The target is a 2Fe-2S ferredoxin-type domain-containing protein from Bacteroidota.

Target sequence (its residues take no prefix): MNMKEKNPPTEAEKLDSVQVTLTLNGNTKHIQWNKQMPLLDAILNAGIDVPYSCCRGNCGTCVCKLEEGEVRLRRNFVLSEIHLRQGLILACVSAPISKSIKINYDQLY

Starting antibody Fv (heavy chain H:, light chain L:, each numbered sequentially): VH: QVQLVQSGAEVKKPGSSVKVSCKASGYNFLNYLMSWVRQAPGQGLEWIGGILAVIDRINYNAKFQGRVTITVDKSTTTAYMELSSLRSEDTAVYFCARNELGPKGLALDVWGQGTTVTVSS VL: DIQMTQSPSSLSASVGDRVTITCKASQSVSNELAWYQQKPGKAPKFLIYAASNLASGVPDRFSGSGSGTDFTLTISSLQPEDFATYFCQQYRDAPYTFGQGTKLEIK

In silico complex, binder last:
């Protein structure tokens, strides 16, 4: 017998897990991104060592290429409009928009 | 392995400029910071500035603002530091050093061998 | 700029001694503090990151402690190769400033 909740999950709960395909050092990795945390935190929690420093959107060291999907940058003091059009994002301050993304740390241009 | 190899020693006259190179290998040059640090004879270390190649983000120590230019050549993975209007006080060993990232933060984990710049009349 | 002040400026010690070098920041740097060892004519060698974590290959006689503004480097039993100058550096905010150095000499 299955018990069903009367209230459907919120839109935020439906986006709790985002599929991330990540290229690093020639390897493709797949992780689940809990939308309650920035993208960088999800990558680090999966045991993947990627560049970062300030985690505040100020230094730019967490930059990677967004190849598929969409994210929102909560702060951005370093990437220009040209960088954004080229698909660069800051992992440390990225929040999910789409249900899946593909990112690349090896080929930023 | 990660290596930083710098250009050779320079002897310069006051008022001239010097450009030091730092060839990086063994890591993704574009998305790591590269710092420049100098050390006058018998003195401590002084951070000059740094660059993040992928977005051409440059930070200078205000002490050197206006006299220093830090650049990169992405195709050769080489960083450059040019110091102009040289004075005798600019006599020092100049180092490039990579900022370590990740759990180690921005510590300087790999250093070039140093380039001696002597400014004398 | 965040000022980094080391104490002492120099000290003499014997092989086998325990030594302590301190570093004080003019404002909090959290744990974003590194230590370096430098021998004459050489580039600095990375020793410690995040105040207390040893870099790869650094002997365990070296240790670091502290957070905020007050930091300590300790060498538990000096070896002949430890006679050098030691620098702290904050990497919280640019410019990433160094302490003035502590020269450790053989007694």
């Amino acid at each position: 017998m299955n018990m069903k909740e009367k209230n459907p999950p919120t839109e935020a709960e439906k986006l709790d897990s985002v599929q991330v395909t990540l290229t690093l050092n020639g390897n493709t990795k797949h992780i689940q991104w809990n939308k309650q945390m920035p993208l960088l935190d999800a990558i680090l929690n999966a045991g993947i060592d990627v560049p970062y420093s300030c985690c505040r959107g100020n230094c730019g060291t967490c930059v990677c290429k967004l190849e598929e999907g969409e994210v929102r940058l909560r702060r951005n003091f370093v990437l220009s409009e040209i960088h954004l059009r080229q698909g660069l994002i800051l992992a440390c301050v990225s929040a999910p928009i789409s249900k899946s993304i593909k990112i690349n740390y090896d080929q930023l241009y | 392995q990660v290596q930083l190899v710098q250009s050779g020693a320079e002897v310069k006259k006051p008022g001239s400029s010097v450009k030091v190179s730092c060839k990086a290998s063994g890591y993704n040059f574009l998305n790591y910071l590269m710092s420049w640090v100098r050390q006058a004879p018998g003195q401590g270390l002084e951070w000059i500035g740094g660059i993040l190649a992928v977005i051409d983000r440059i930070n200078y120590n205000a002490k050197f603002q206006g006299r220093v230019t830090i650049t990169v050549d992405k195709s050769t993975t080489t960083a450059y530091m040019e110091l102009s209007s040289l004075r005798s006080e600019d006599t020092a060993v100049y180092f490039c050093a990579r900022n370590e990232l990740g759990p180690k933060g921005l510590a300087l984990d790999v250093w070039g061998q140093g380039t001696t710049v002597t400014v004398s009349s | 700029d965040i000022q980094m002040t080391q104490s002492p400026s120099s000290l003499s010690a014997s092989v086998g001694d325990r030594v302590t070098i301190t570093c004080k920041a003019s404002q909090s740097v959290s744990n974003e503090l590194a230590w370096y060892q430098q021998k004459p004519g050489k580039a600095p060698k990375f020793l410690i990151y995040a105040a207390s974590n040893l870099a790869s290959g650094v002997p365990d006689r070296f240790s670091g402690s502290g957070s905020g503004t007050d930091f300590t480097l300790t060498i538990s039993s000096l070896q002949p190769e430890d006679f050098a100058t030691y620098f702290c550096q904050q990497y919280r905010d640019a410019p990433y400033t160094f302490g003035q150095g502590t020269k450790l000499e053989i007694k």

All structures and binding effects described here are computed predictions, not measurements.

Q: Would H:G102T tighten or loosen the grip on the target?

A: Loosen it, by prediction. In CDR-H3, H:G102 makes a backbone-to-backbone hydrogen bond with Y52, whereas the threonine variant cannot be placed reliably. A branched side chain may disfavor the loop shape this bond needs. The starting design remains the parent, the best so far, on which each variant is built.

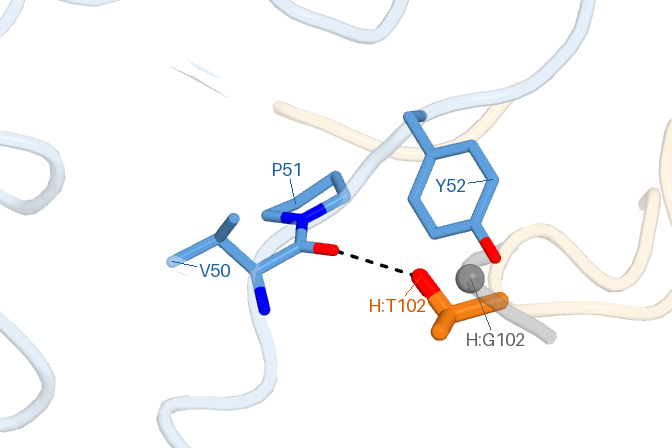
H:G102T beside V50, P51 and Y52, with the old side chain gray, the new one orange and target residues blue. Only one of the repeated predictions is pictured each time, with dashes for its possible hydrogen bonds; the discussion ignores those that don't recur across predictions.

Q: True or false: H:L101I + H:P103E strengthens binding to the target.

A: False; predicted binding is essentially unchanged, and neither mutation is kept. H:I101 holds P51 and adds T61, but H:E103 only grazes Y52, where the proline rested. These gains and losses, with others in CDR-H2, may cancel.

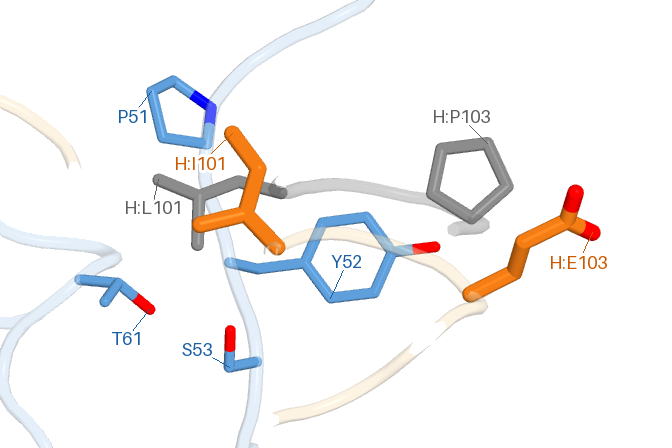
H:L101I + H:P103E with P51, Y52, S53 and T61.

Q: Good or bad for binding: H:V54I?

A: Bad, as modelled, so valine stays. In CDR-H2, H:V54 nestles against V63, L108 and Y109, with a hydrogen bond from its backbone to Y109. The isoleucine variant has no dependable pose, so contacts cannot explain the loss.

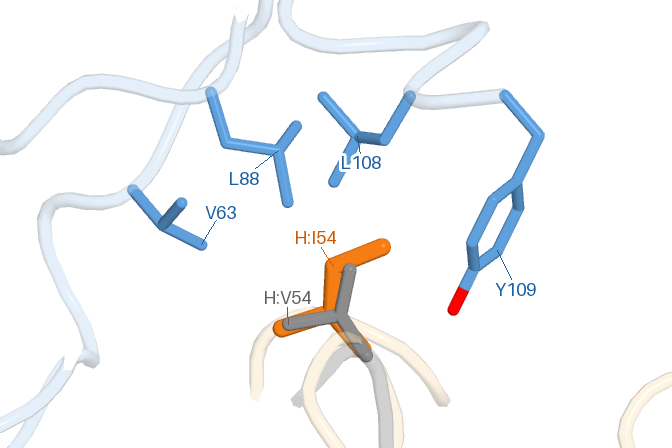
H:V54I among V63, L88, L108 and Y109.

Q: Would H:R57Q tighten or loosen the grip?

A: Tighten it, by prediction, and this variant becomes the parent. Glutamine keeps this CDR-H2 position against V78 but gives up arginine's hydrogen bond to the N58 backbone. Elsewhere, H:L52 gains T61, H:I55 trades V78 for V63, the H:E100 backbone bonds to S53, and H:V54 loses Y109. A shorter, uncharged side chain may let the loops settle better.

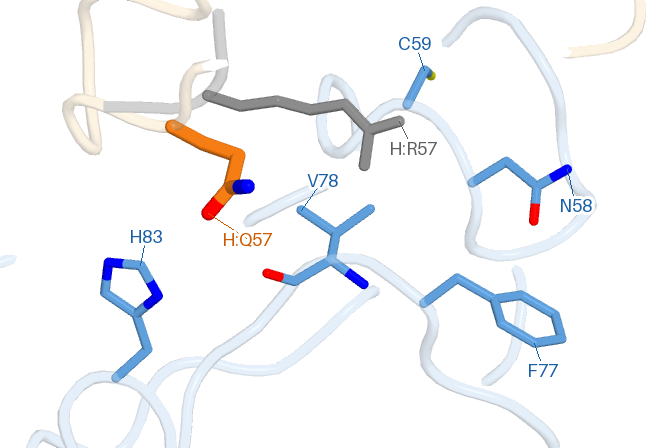
H:R57Q near N58, F77 and V78.

Q: True or false: L:E32R strengthens binding.

A: False; computed binding gets much weaker, and the parent stands. L:E32 in CDR-L1 lies just within reach of R56, and with arginine there the complex cannot be modelled with confidence. Swapping a negative charge for a positive one probably repels R56.

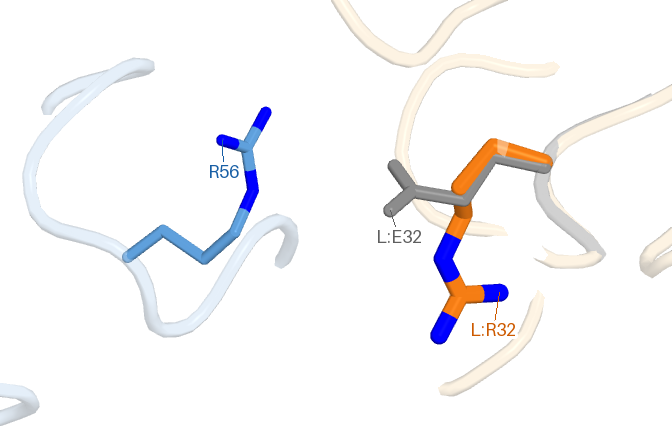
L:E32R near R56, with the variant laid onto the parent's pose.

Q: Good or bad for binding: L:D93W?

A: Very bad, by prediction, so it is dropped. L:D93 in CDR-L3 forms a salt bridge with R56 and a hydrogen bond with N58. The variant's placement is uncertain, but tryptophan cannot supply the charge and may be too bulky for this polar spot.

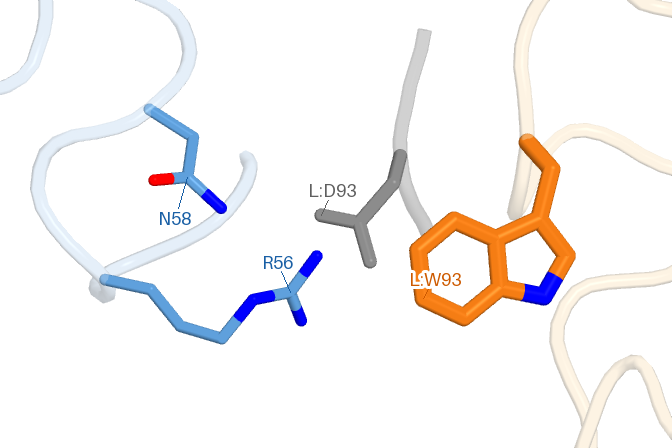
L:D93W with R56 and N58.

Q: Would H:Q57H tighten or loosen the grip?

A: Tighten it, as modelled, and histidine joins the parent. Both residues lean on V78, so the contacts show no clear cause. A compact, largely neutral ring may fit that surface better than a flexible amide.

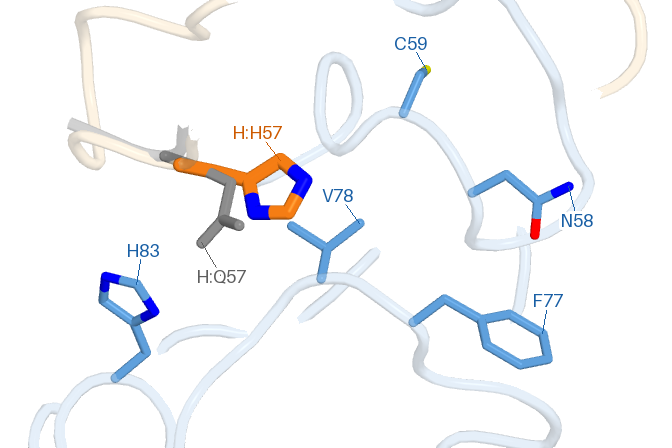
H:Q57H near N58, F77 and V78.

Q: True or false: H:N31F + H:G102L strengthens binding.

A: False; predicted binding falls sharply, and the pair is discarded. In CDR-H1, H:F31 meets P51 as asparagine did. H:L102 keeps the backbone bond to Y52 and adds packing against Y52 and S53, but H:L33 and H:L106 lose C59, and H:E100 loses its bond to S53. Leucine may displace the loop, in keeping with H:G102T, though neither mutation is isolated.

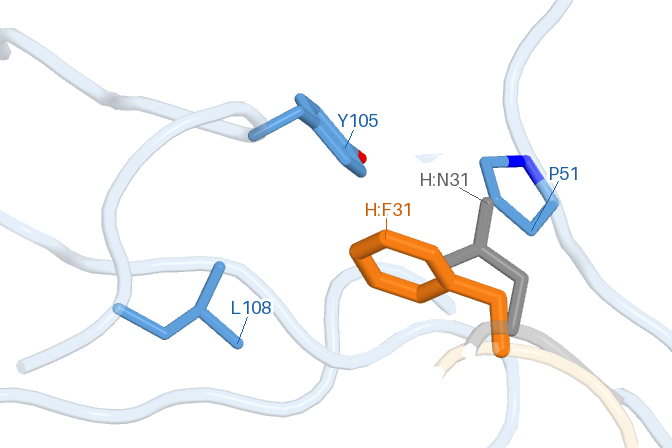
H:N31F beside P51, Y105 and L108.

Q: Good or bad for binding: L:A94Y?

A: Neither good nor bad, by prediction, so the parent is unchanged. This CDR-L3 alanine has no lasting contact with the target. Tyrosine only brushes N58 and C59, while L:D93 loses its hydrogen bond to N58.

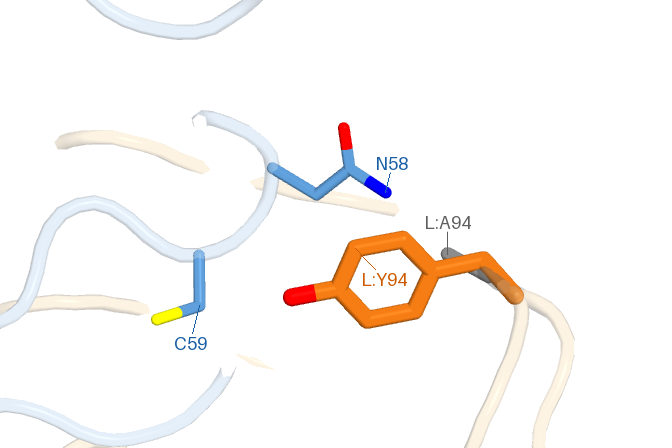
L:A94Y with N58 and C59.

Q: On the present parent, would H:V54I tighten or loosen the grip?

A: Neither, the prediction suggests, and valine stays. Either residue touches L108 and bonds to Y109 through its backbone. The same mutation fared worse alongside H:R57, so its effect seems to depend on the rest of the loop.

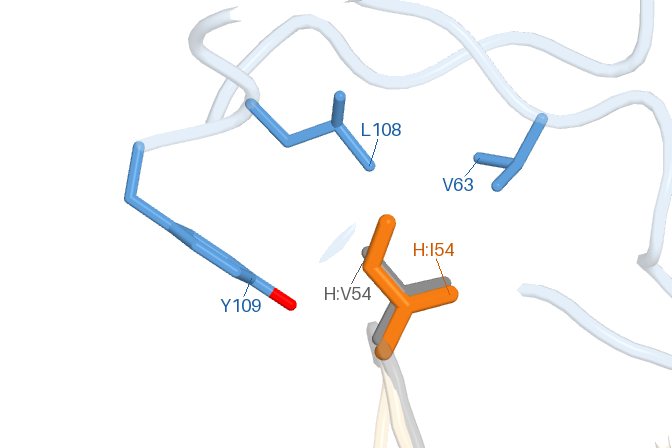
H:V54I near V63, L108 and Y109.

Q: True or false: H:I55L + H:H57W strengthens binding.

A: False; computed binding hardly moves, and neither is adopted. H:L55 keeps V63 and H83 and adds L79, but lacks the bond that isoleucine's backbone made to H83. H:W57 reaches C59 as well as V78. The extra packing may merely offset the lost bond.

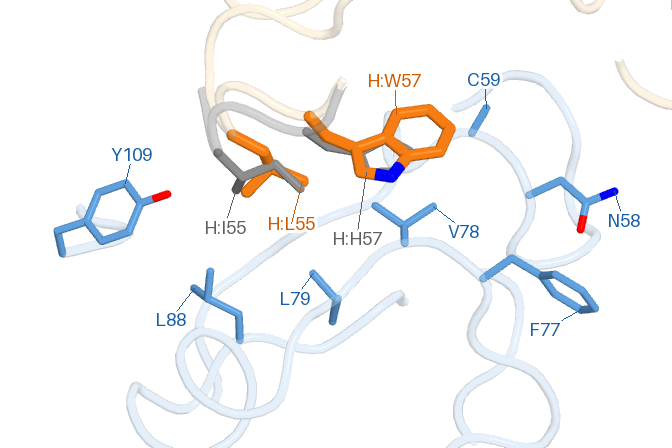
H:I55L + H:H57W with C59, F77, V78 and L79.

Q: Good or bad for binding: H:N31R + L:A94Y?

A: Good, by prediction, and both enter the parent. H:R31 retains the P51 contact and adds hydrogen bonds to the backbone of T61, V63 and Y105. L:Y94 again only skims N58 and C59. Since it was neutral alone on the same parent, arginine probably supplies the gain, its long side chain reaching carbonyls that asparagine cannot.

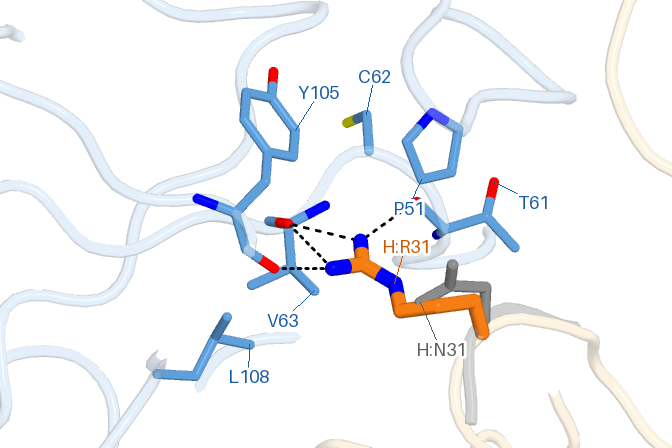
H:N31R among P51, T61, V63 and Y105.

Q: Would H:R31L + L:R92H tighten or loosen the grip?

A: Loosen it greatly, as modelled, so both arginines remain. H:L31 still meets P51, but its side chain cannot bond to the target backbone. In CDR-L3, L:H92 keeps a backbone bond to R56 while shedding both the packing and the like-charge encounter with it. The lost H:R31 bonds are a likely cause, though the mutations are not separated.

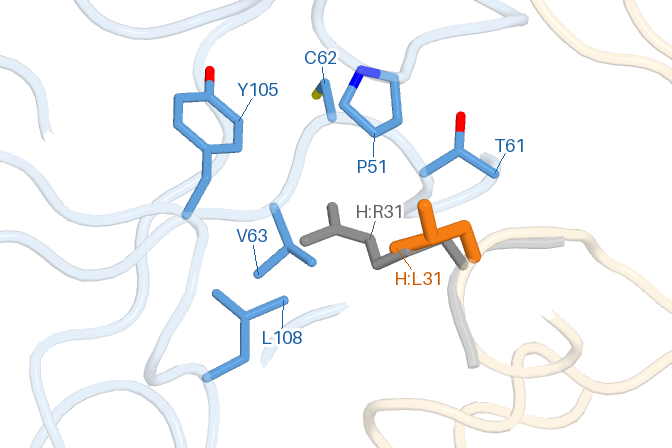
H:R31L among P51, T61, V63 and Y105.

Q: True or false: H:L33I strengthens binding.

A: False; predicted binding is about the same, and leucine stays. Isoleucine at this CDR-H1 position touches C59 in addition to T61, but H:R31 loses its bond to Y105, perhaps an even trade.

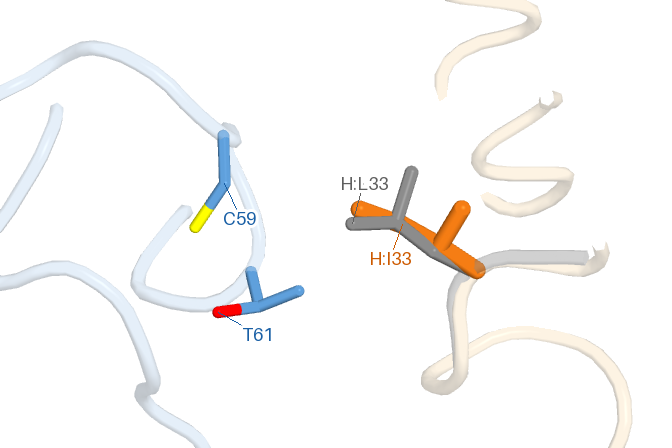
H:L33I beside C59 and T61.

Q: Good or bad for binding: H:V54F?

A: Bad, by prediction, and it is not kept. Phenylalanine rests on L108 as valine does, without the backbone bond to Y109. The aromatic ring may be too large to sit comfortably here.

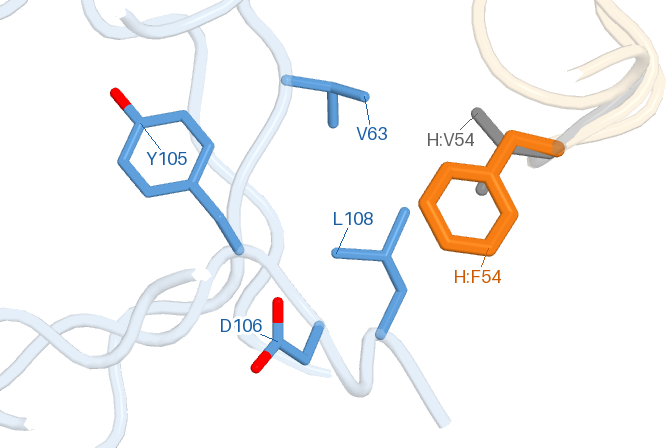
H:V54F near V63, Y105 and L108.

Q: Would H:V54I + H:E100G tighten or loosen the grip?

A: Tighten it, as computed, giving a new parent. H:I54 keeps L108 but loses the Y109 bond, and H:G100 in CDR-H3 preserves the backbone bond to S53, so the contacts do not explain the gain. H:V54I alone did not help earlier parents, which hints that removing the glutamate, or combining the mutations, is what matters.

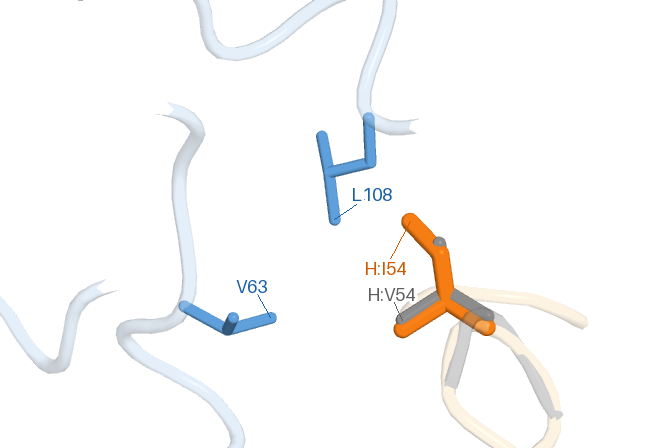
H:V54I with V63 and L108.

Q: True or false: H:L33D + L:D93G strengthens binding.

A: False; modelled binding gets weaker, and the parent stands. H:L33 lies snugly against C59 and T61, which aspartate scarcely reaches. L:G93 gives up the salt bridge to R56, although L:E32 forms one instead. Replacing hydrophobic packing with a charge may be costly, but either mutation could contribute.

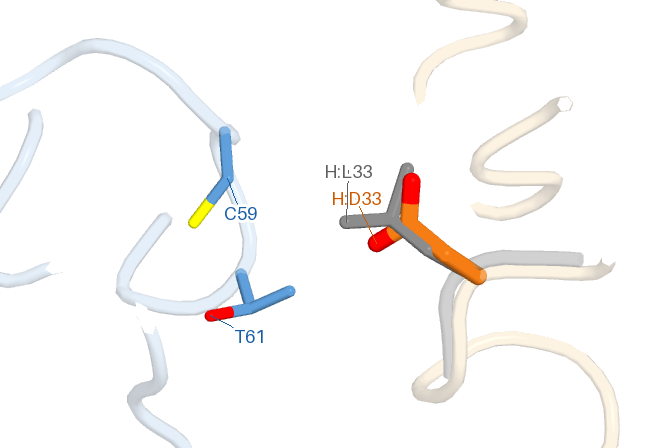
H:L33D beside C59 and T61.

Q: Good or bad for binding: H:L101I + L:D93L?

A: Neither good nor bad, by prediction, so the pair is left out. H:I101 exchanges packing against P51 and T61 for glancing contact with Y52, S53 and T61, and H:L33 and H:L52 lose T61. L:L93 leaves R56, and L:E32 again takes over the salt bridge, which may be why losing the aspartate is tolerated.

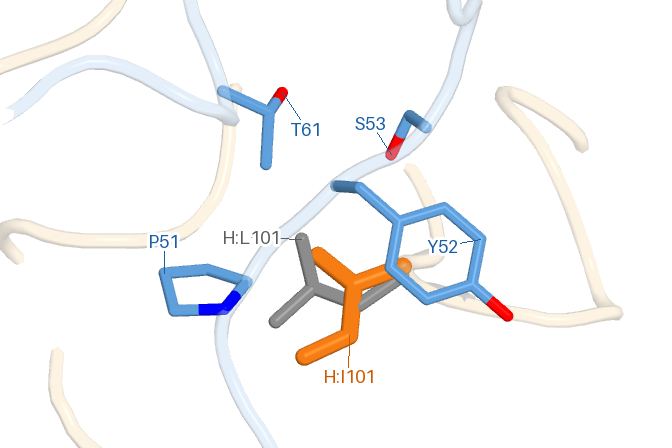
H:L101I with P51, Y52, S53 and T61.

The best design overall carries H:N31R + H:V54I + H:R57H + H:E100G + L:A94Y. It is predicted to bind far better than the start, with a confidently modelled interface.

Final sequence: VH: QVQLVQSGAEVKKPGSSVKVSCKASGYNFLRYLMSWVRQAPGQGLEWIGGILAIIDHINYNAKFQGRVTITVDKSTTTAYMELSSLRSEDTAVYFCARNGLGPKGLALDVWGQGTTVTVSS VL: DIQMTQSPSSLSASVGDRVTITCKASQSVSNELAWYQQKPGKAPKFLIYAASNLASGVPDRFSGSGSGTDFTLTISSLQPEDFATYFCQQYRDYPYTFGQGTKLEIK

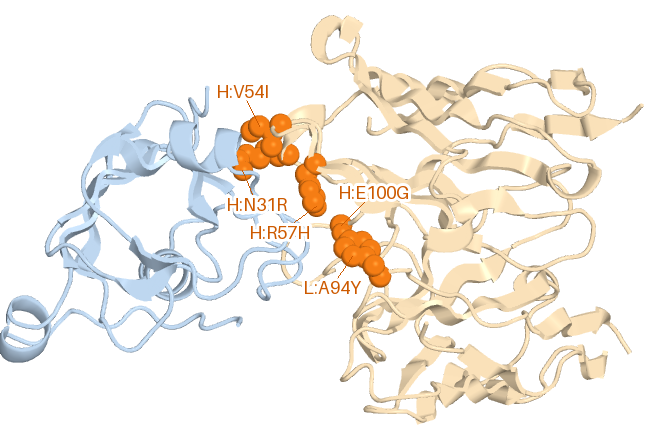
The final complex, with the target pale blue, the binder pale orange and side chains that differ from the start as orange spheres.

The predictions favor an interface carried mainly by the heavy chain. H:R31 supplies a long hydrogen-bond donor for the backbone of T61, V63 and Y105. Leucines H:L33, H:L52, H:L101 and H:L106 cover the patch formed by P51, S53, C59, G60 and T61, while H:G100 and H:G102 bond through their backbones to S53 and Y52. In CDR-H2, medium aliphatic side chains suit the surface, with H:I54 against L108 and H:I55 against V63 and H83. Beside V78, H:H57 is preferred to glutamine, and glutamine to arginine. The light chain offers R56 an acidic partner, normally L:D93, with L:E32 apparently able to stand in.

The predictions argue against arginine in place of L:E32, tryptophan in place of L:D93, phenylalanine in place of H:I54, and larger residues in place of H:G102. Less certainly, since the evidence comes from paired mutations, they also disfavor removing H:R31 or replacing H:L33 with an acid.